# Designing a minibinder against a Spirosoma DUF2141 protein

A phenylalanine flanked by serine and glycine sits in a loop of this target, a DUF2141 domain-containing protein from Spirosoma. The starting design, a helical minibinder of 69 residues, gathers several side chains around its ring. All structures and binding effects here come from computed models of the complex, not from measurements.

Target sequence: MKKQFAFPALAFLLVTGSVYAQQTISVTVKTPPTKSGTIHAALCNKADDFLTQTFKEVTAKATPDGNTVLTFSGIPKGEYAVRLYQDVNGDGVANTGMFGMPKEPFGFSNNPSVSFGPPSFQKAKFAVGDAPVALVVRLINVN

Starting binder: SIDYEELFEEVKKKPYAFNITLGLYEIWKRTRDPRIANVVRRLLEYLLKNYDGDEEKRRIAEEILRELQ

The two are predicted to dock like this:
């Protein structure tokens, strides 16, 4: 019995691709033209803890043209929402000011209204299924 | 002196305008100044007119409006 185990190794290689299949979320962030700094994006998958829970986080320097792309890789199927802020002062902290409003430009997936404060997960959510996801988020300038 | 029309126009433009308006309502509760009450009433009426979401916050806004009548 010399070469009969070769076919199990080949079959295993063909299956490994589908076991590790995961999706990409690309977020194009429209930043205020007068602001620079690092954009922080937090991916949330827990509806009850949307404003505090982070499943994954990515960062990128804001580009001069105001269109910064951030990418979440290896994302399982499910429901998600994205919270974003632009760290203009470089302290690495999402600072809040009076009335709980962020002090720096911020945004959420689906660009929901924030006149009544932060949106619910239901307003910000999107699904990850069998294909990559592409989002556009416009950051809200806080003056 | 406070320009109450300017206050209304500036808060109306702000993100989180509802939270700022609740802050103004708290000031009215302490002072009972009718000029502050008028700004709060006008802001809540504006916000509810354009509102597309949270029913809990809608109920809070409507309750305050009834109090300010």
């Amino acid at each position: 019995m010399k070469k009969q185990f070769a076919f199990p190794a080949l079959a295993f290689l063909l299956v490994t691709g589908s076991v590790y299949a995961q999706q990409t979320i690309s977020v194009t962030v429209k930043t205020p033209p007068t602001k620079s700094g690092t954009i922080h994006a937090a991916l949330c998958n827990k509806a009850d803890d949307f404003l505090t829970q982070t499943f994954k986080e990515v960062t990128a320097k804001a580009t001069p043209d105001g269109n910064t792309v951030l990418t979440f890789s290896g994302i399982p199927k499910g429901e998600y929402a994205v919270r974003l802020y632009q760290d203009v002062n470089g302290d690495g902290v999402a600072n809040t000011g009076m009335f709980g409003m962020p002090k720096e430009p911020f945004g959420f997936s689906n660009n929901p209204s924030v006149s009544f404060g932060p949106p619910s997960f239901q307003k910000a959510k999107f699904a990850v299924g069998d294909a990559p996801v592409a989002l556009v988020v416009r950051l809200i300038n806080v003056n | 002196s406070i320009d109450y029309e300017e206050l209304f126009e500036e808060v109306k433009k702000k993100p989180y305008a509802f939270n700022i308006t609740l802050g103004l309502y708290e000031i009215w509760k302490r002072t009972r100044d009718p000029r502050i009450a008028n700004v709060v009433r006008r802001l809540l009426e504006y916000l509810l007119k354009n509102y597309d979401g949270d029913e809990e916050k809608r109920r809070i806004a409507e309750e305050i409006l009834r109090e300010l009548q």

That phenylalanine is F116. Throughout, residues numbered above 69 belong to the target, and the rest belong to the binder.

Initially, the binder's F18, L47, Y51 and K57 surround F116, while the backbones of A17 and F18 hydrogen-bond to the backbone of S115. Y16 lies against G100, M101, P102, F106, V114, G117 and P118, and P15 touches M101 and I140. N19 and I20 meet another loop phenylalanine, F99, and D52 reaches K123 on a target helix. Each variant is made from the running best and compared with it.

## The binder's N-terminus and the Y16 loop

I2F is predicted to be neutral. Neither isoleucine nor phenylalanine makes lasting contact with the target from this N-terminal position, so the larger ring presumably has nothing to work with. The starting design remains the running best.

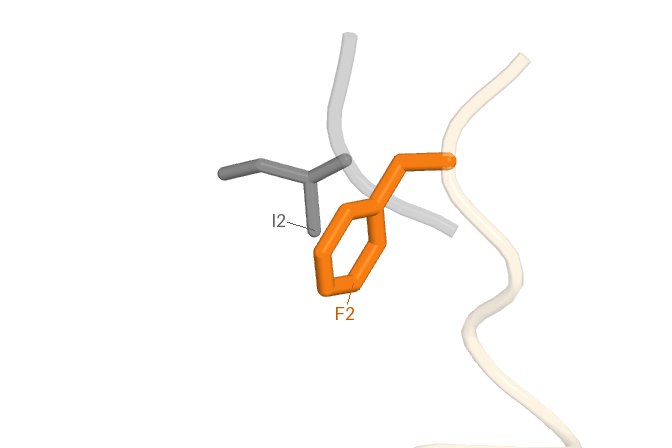
I2F, with no target residue near enough to draw; close-ups show the old side chain in gray, the new one in orange and target residues in blue. In every panel, a dashed line is a polar contact in that particular model; the discussion ignores those that don't recur across predictions.

Y16I+D52H is predicted to impair binding. Y16 normally rests in a largely nonpolar patch and shares a backbone hydrogen bond with V114, while the backbone of D52 bonds to K123. The variant has no reliable modelled placement, so its contacts are unknown and the blame cannot be divided.

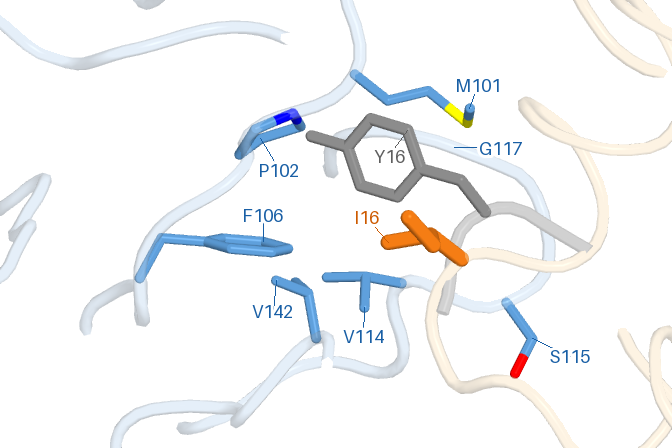
Y16I near the target's M101, P102, F106 and V114.

Y16K alone is predicted to be strongly deleterious, again leaving the binder's position uncertain. Lysine replaces a broad, flat ring with a flexible chain ending in a charge. That is probably a poor match for M101, F106, V114 and the nearby prolines, which offer little to compensate a charge removed from water.

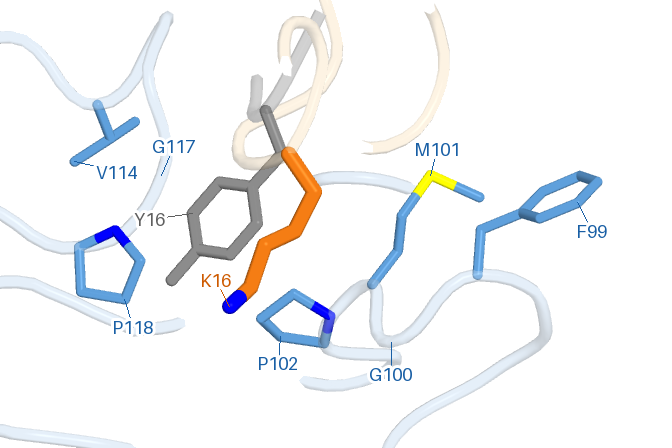
Y16K beside the target's M101, P102, V114 and P118.

## Around the target's S115 and F116

A17Y+K57V is predicted to be harmful. A17, on helix 2, ordinarily makes a backbone bond to S115, and K57, on helix 4, lies against F116 and bonds to its backbone. Tyrosine might crowd the close backbone approach, or valine might be too short to cover F116, but no dependable complex emerges to distinguish these possibilities.

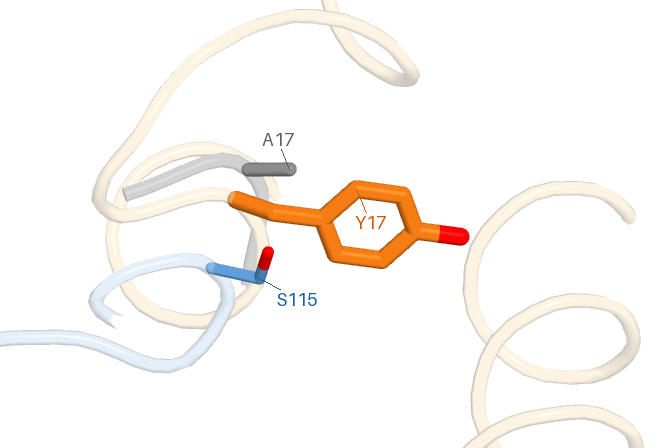
A17Y next to the target's S115.

By itself, K57E is predicted to be harmless, though no improvement. Glutamate loses the hydrogen bond to the F116 backbone but still leans on that residue, and Y51 gains contact with S115. In this background, neither the positive charge nor its hydrogen bond seems essential. The edit is not carried forward.

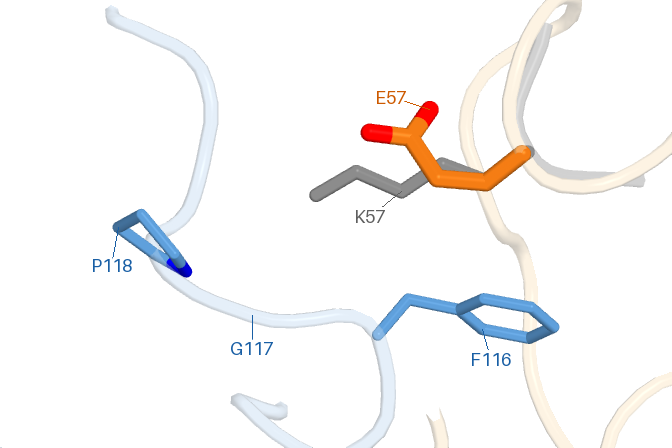
K57E near the target's F116, G117 and P118.

For Y16V+L47K, the prediction is severely impaired binding. Valine is much smaller than the tyrosine spanning the M101 patch, and lysine puts a charge where L47, on helix 3, gives F116 a hydrocarbon neighbor. Either could be costly, and the models settle on no trustworthy arrangement.

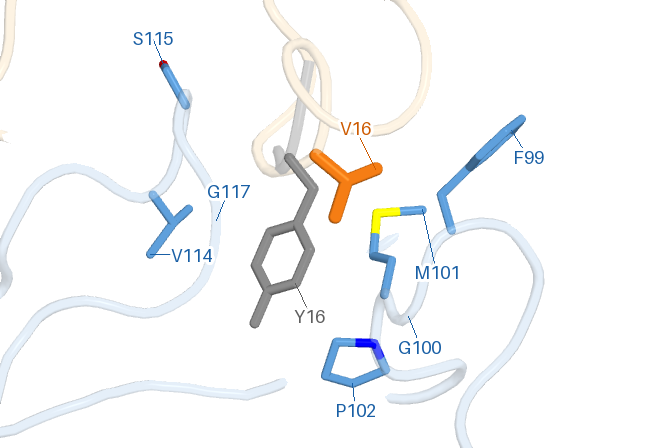
Y16V, laid onto the earlier design's pose, near the target's F99, M101 and V114.

N19Q is predicted to improve binding. Asparagine at this helix 2 position hydrogen-bonds to the backbone of F99. Glutamine, one methylene longer, instead rests against F99 and bonds to the backbone of F116. Linking the two target loops this way apparently outweighs the loss of Y16's contact with G100 and K57's bond to F116. This variant becomes the running best.

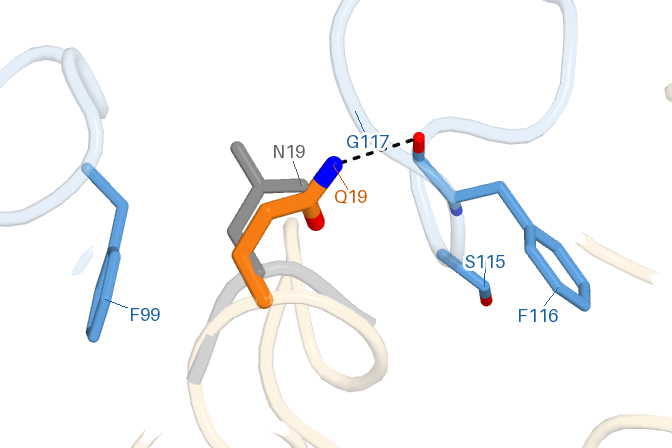
N19Q with the target's F99, S115, F116 and G117.

F18G+Y51H is predicted to be very harmful, and the binder can no longer be placed with confidence. F18 supplies both a backbone bond to S115 and a ring against F116, whereas Y51 only grazes F116 in the running best. Glycine removes that ring and tends to loosen helices, making it a plausible culprit, though the histidine may contribute.

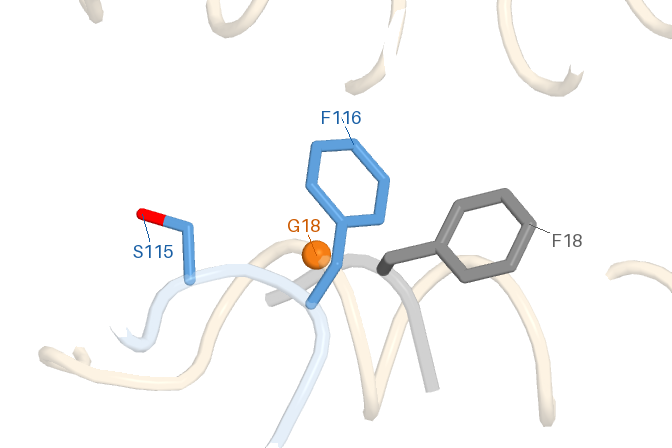
F18G beside the target's S115 and F116.

K14R+F18M is predicted to impair binding greatly. K14 is a loop residue with no persistent target contact, and arginine preserves its charge. Methionine keeps position 18 hydrophobic but lacks a rigid aromatic face for F116. Shape may therefore matter here, although the pairing of edits and an unresolved binding geometry leave that tentative.

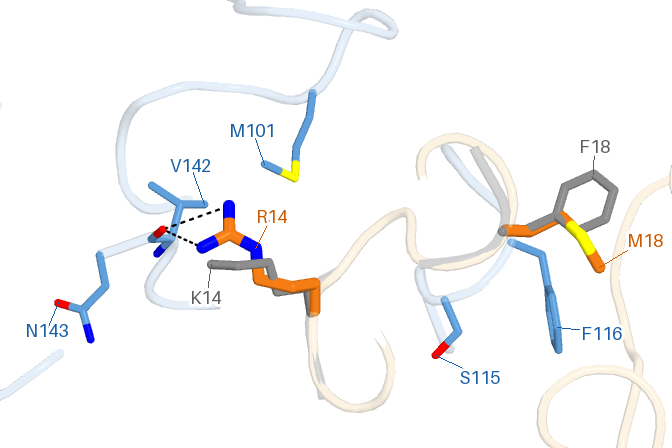
K14R+F18M near the target's M101, S115, F116 and V142.

## Helix 3 and the binder's contact loops

The predicted effect of R41K is neutral. Neither side chain engages the target from this spot on helix 3. Elsewhere, D52 gains a salt bridge with K123, which the edit does not obviously explain and which brings no clear overall gain. N19Q remains the only retained edit.

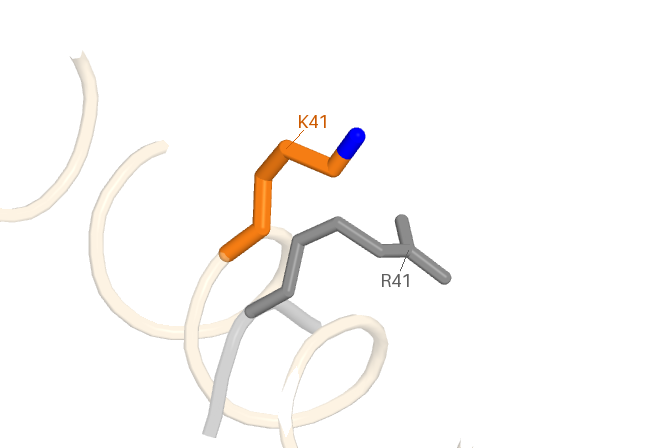
R41K, with no target residue close enough to be drawn.

Y16L+Q19W is predicted to be highly deleterious. Leucine is nonpolar but cannot reproduce the flat surface tyrosine presents to M101, F106 and V114. Tryptophan is far bulkier than the glutamine lying between F99 and the F116 backbone. Both are possible causes, and there is no credible docked model to inspect.

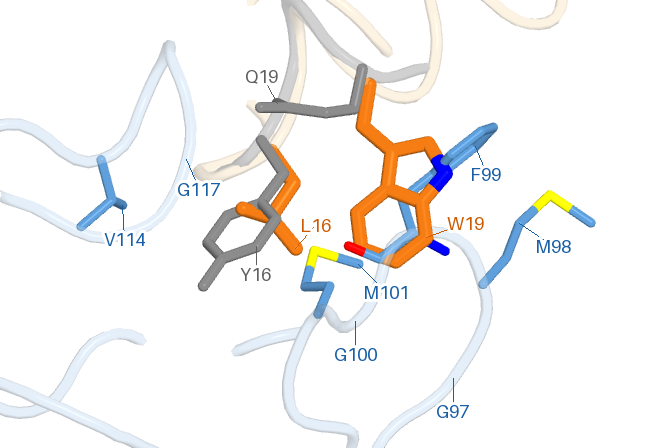
Y16L+Q19W, laid onto the earlier design's pose, near the target's F99, M101, V114 and G117.

Y16I+D52Y is also predicted to be very harmful, with no well-defined complex. Y16 again gives up its ring, while D52, which touches K123 and bonds to it through the backbone, becomes large and uncharged. The result fits a need for tyrosine at position 16 without isolating that effect.

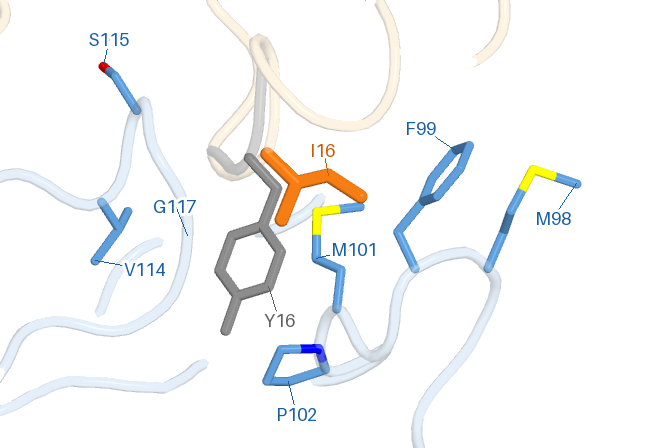
Y16I, laid onto the earlier design's pose, near the target's M101, P102 and V114.

G23A+G53P is predicted to be strongly beneficial. On helix 2, G23 only brushes F99, whereas alanine's methyl group sits against it. In the loop after helix 3, G53 makes no regular contact, whereas proline meets F116. Y51 also gains contacts with S113 and S115, and D52 forms the salt bridge with K123.

Both edits add a little nonpolar surface beside a target ring. Replacing flexible glycines may also steady the helix and loop in their bound shapes. Neither is tested alone, so they share the credit, and both join N19Q in the new running best.

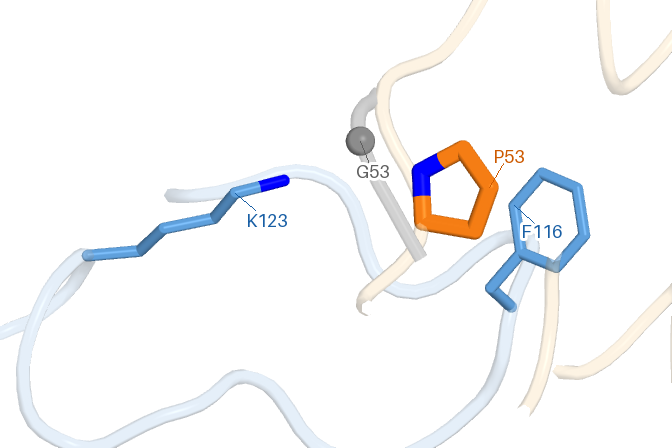
G53P with the target's F116 and K123.

## The face toward the target's F99

I20E is predicted to be deleterious. Isoleucine sits snugly against F99, while glutamate hardly reaches it, probably because a carboxylate favors water over an aromatic face. The nearby backbone pairing also shifts: P15 gains a hydrogen bond to S115, and Y16 loses its bond to V114.

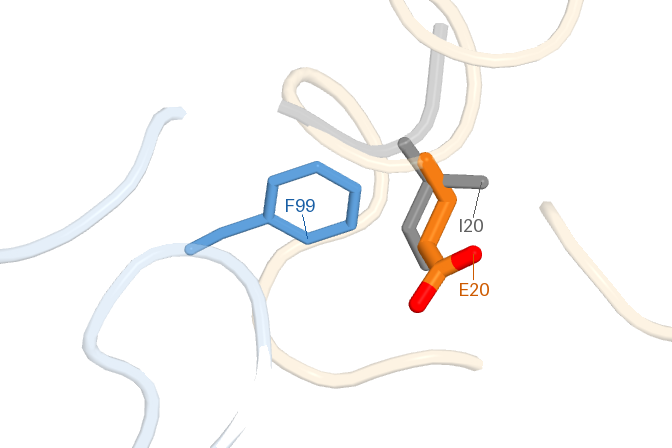
I20E beside the target's F99.

Q19L is predicted to impair binding. Leucine keeps the contact with F99 but cannot make the hydrogen bonds that glutamine now forms with the backbones of F116 and G117. The D52 salt bridge disappears too. Together with N19Q, this suggests that position 19 needs both reach and a polar tip.

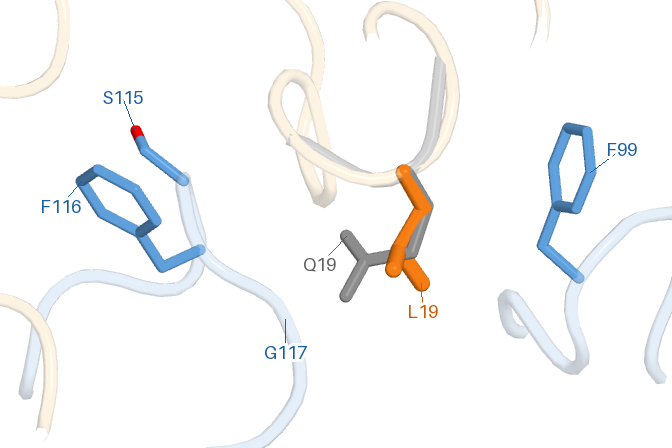
Q19L among the target's F99, S115, F116 and G117.

## The rim around the target's F116 and K123

A large harmful effect is predicted for L47E. Glutamate still touches F116, as leucine does, but brings a charge into the nonpolar cluster around it. I20 and A23 both lose F99, suggesting a disturbance that spreads across the interface. Keeping a contact is evidently not enough if its chemistry is unsuitable.

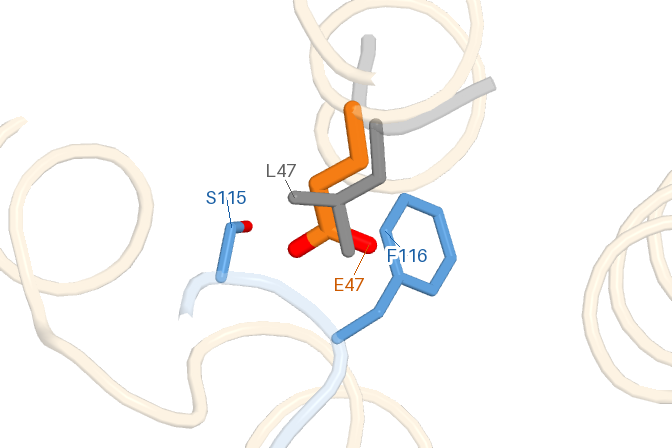
L47E near the target's S115 and F116.

D52N+K57E is predicted to be deleterious. Asparagine preserves the backbone bond to K123 but, being uncharged, loses the salt bridge, while E57 maintains the contact with F116. Since K57E was neutral earlier, D52N is the likelier cause, although that comparison comes from a different background.

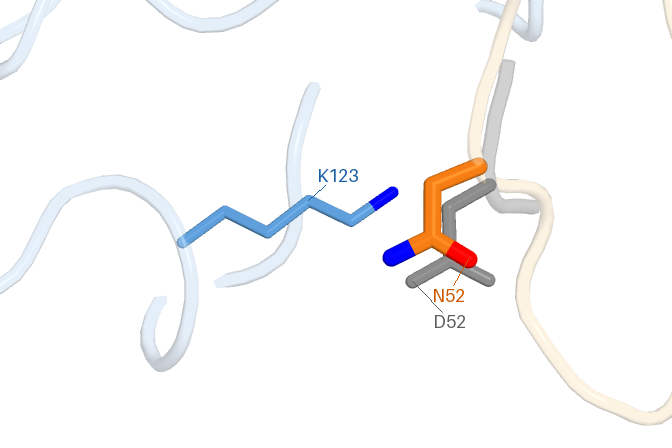
D52N facing the target's K123.

With P15L+F18L, binding is predicted to be badly impaired, and the modelled placement becomes unreliable. P15 ordinarily touches M101 and I140 and restrains the loop leading into Y16, while F18 lies against F116. Leucines keep both positions hydrophobic, so the lost rigidity, the lost aromatic shape or both may be responsible.

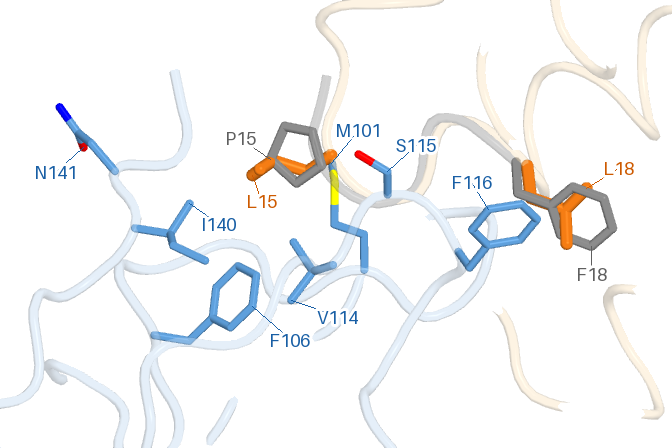
P15L+F18L near the target's M101, S115, F116 and I140.

L48F is predicted to be harmful. Leucine on helix 3 just skims F116, and phenylalanine makes fuller contact, but the salt bridge between D52 and K123 is lost. The bulkier ring may nudge the neighboring loop out of position, offsetting the added contact.

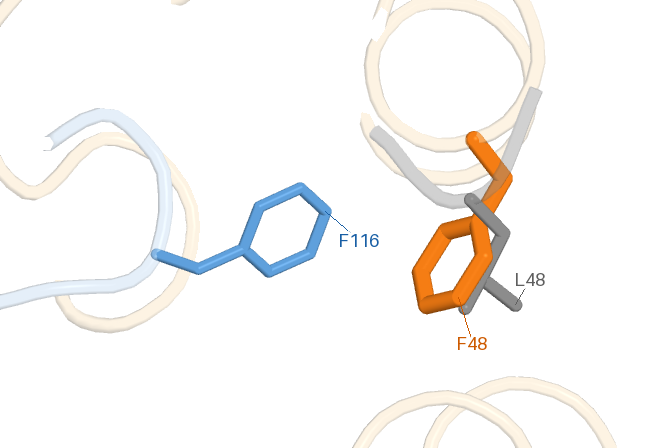
L48F beside the target's F116.

## What this target wants from a binder

The best design overall is N19Q+G23A+G53P. It has a confidently modelled interface and is predicted to bind far better than the starting design.

Final binder: SIDYEELFEEVKKKPYAFQITLALYEIWKRTRDPRIANVVRRLLEYLLKNYDPDEEKRRIAEEILRELQ

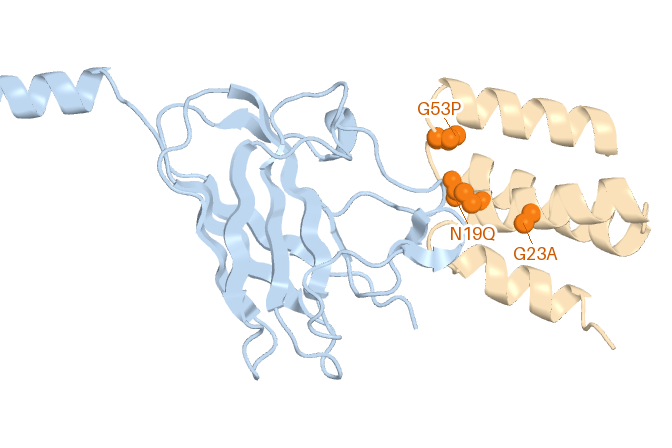
The whole final complex, with the target in pale blue, the binder in pale orange and the side chains that differ from the start as orange spheres.

The predictions favor a closely fitted, mostly nonpolar surround for the target's F116, built from the binder's F18, L47, Y51 and P53. Position 57 also touches it but tolerated either charge in the starting design. F99 is best served by hydrophobic I20 and small A23, with Q19 reaching across to hydrogen-bond with the backbones of F116 and G117.

They also favor keeping tyrosine at 16 against M101, F106 and V114, proline at 15 before it, and the backbone bonds from positions 16–18 to V114 and S115. Every variant replacing Y16 or F18 fares worse, although only Y16K isolates one of those positions. At the edge, aspartate at 52 appears to suit K123, though its salt bridge alone does not guarantee a gain.

The models argue against charges at 16, 20 and 47, a purely hydrophobic side chain at 19, and extra bulk at 48. The edits tried away from the interface, at 2 and 41, change little. The predicted gains come from small additions that fit beside the target's two loop phenylalanines while preserving the existing backbone pairing.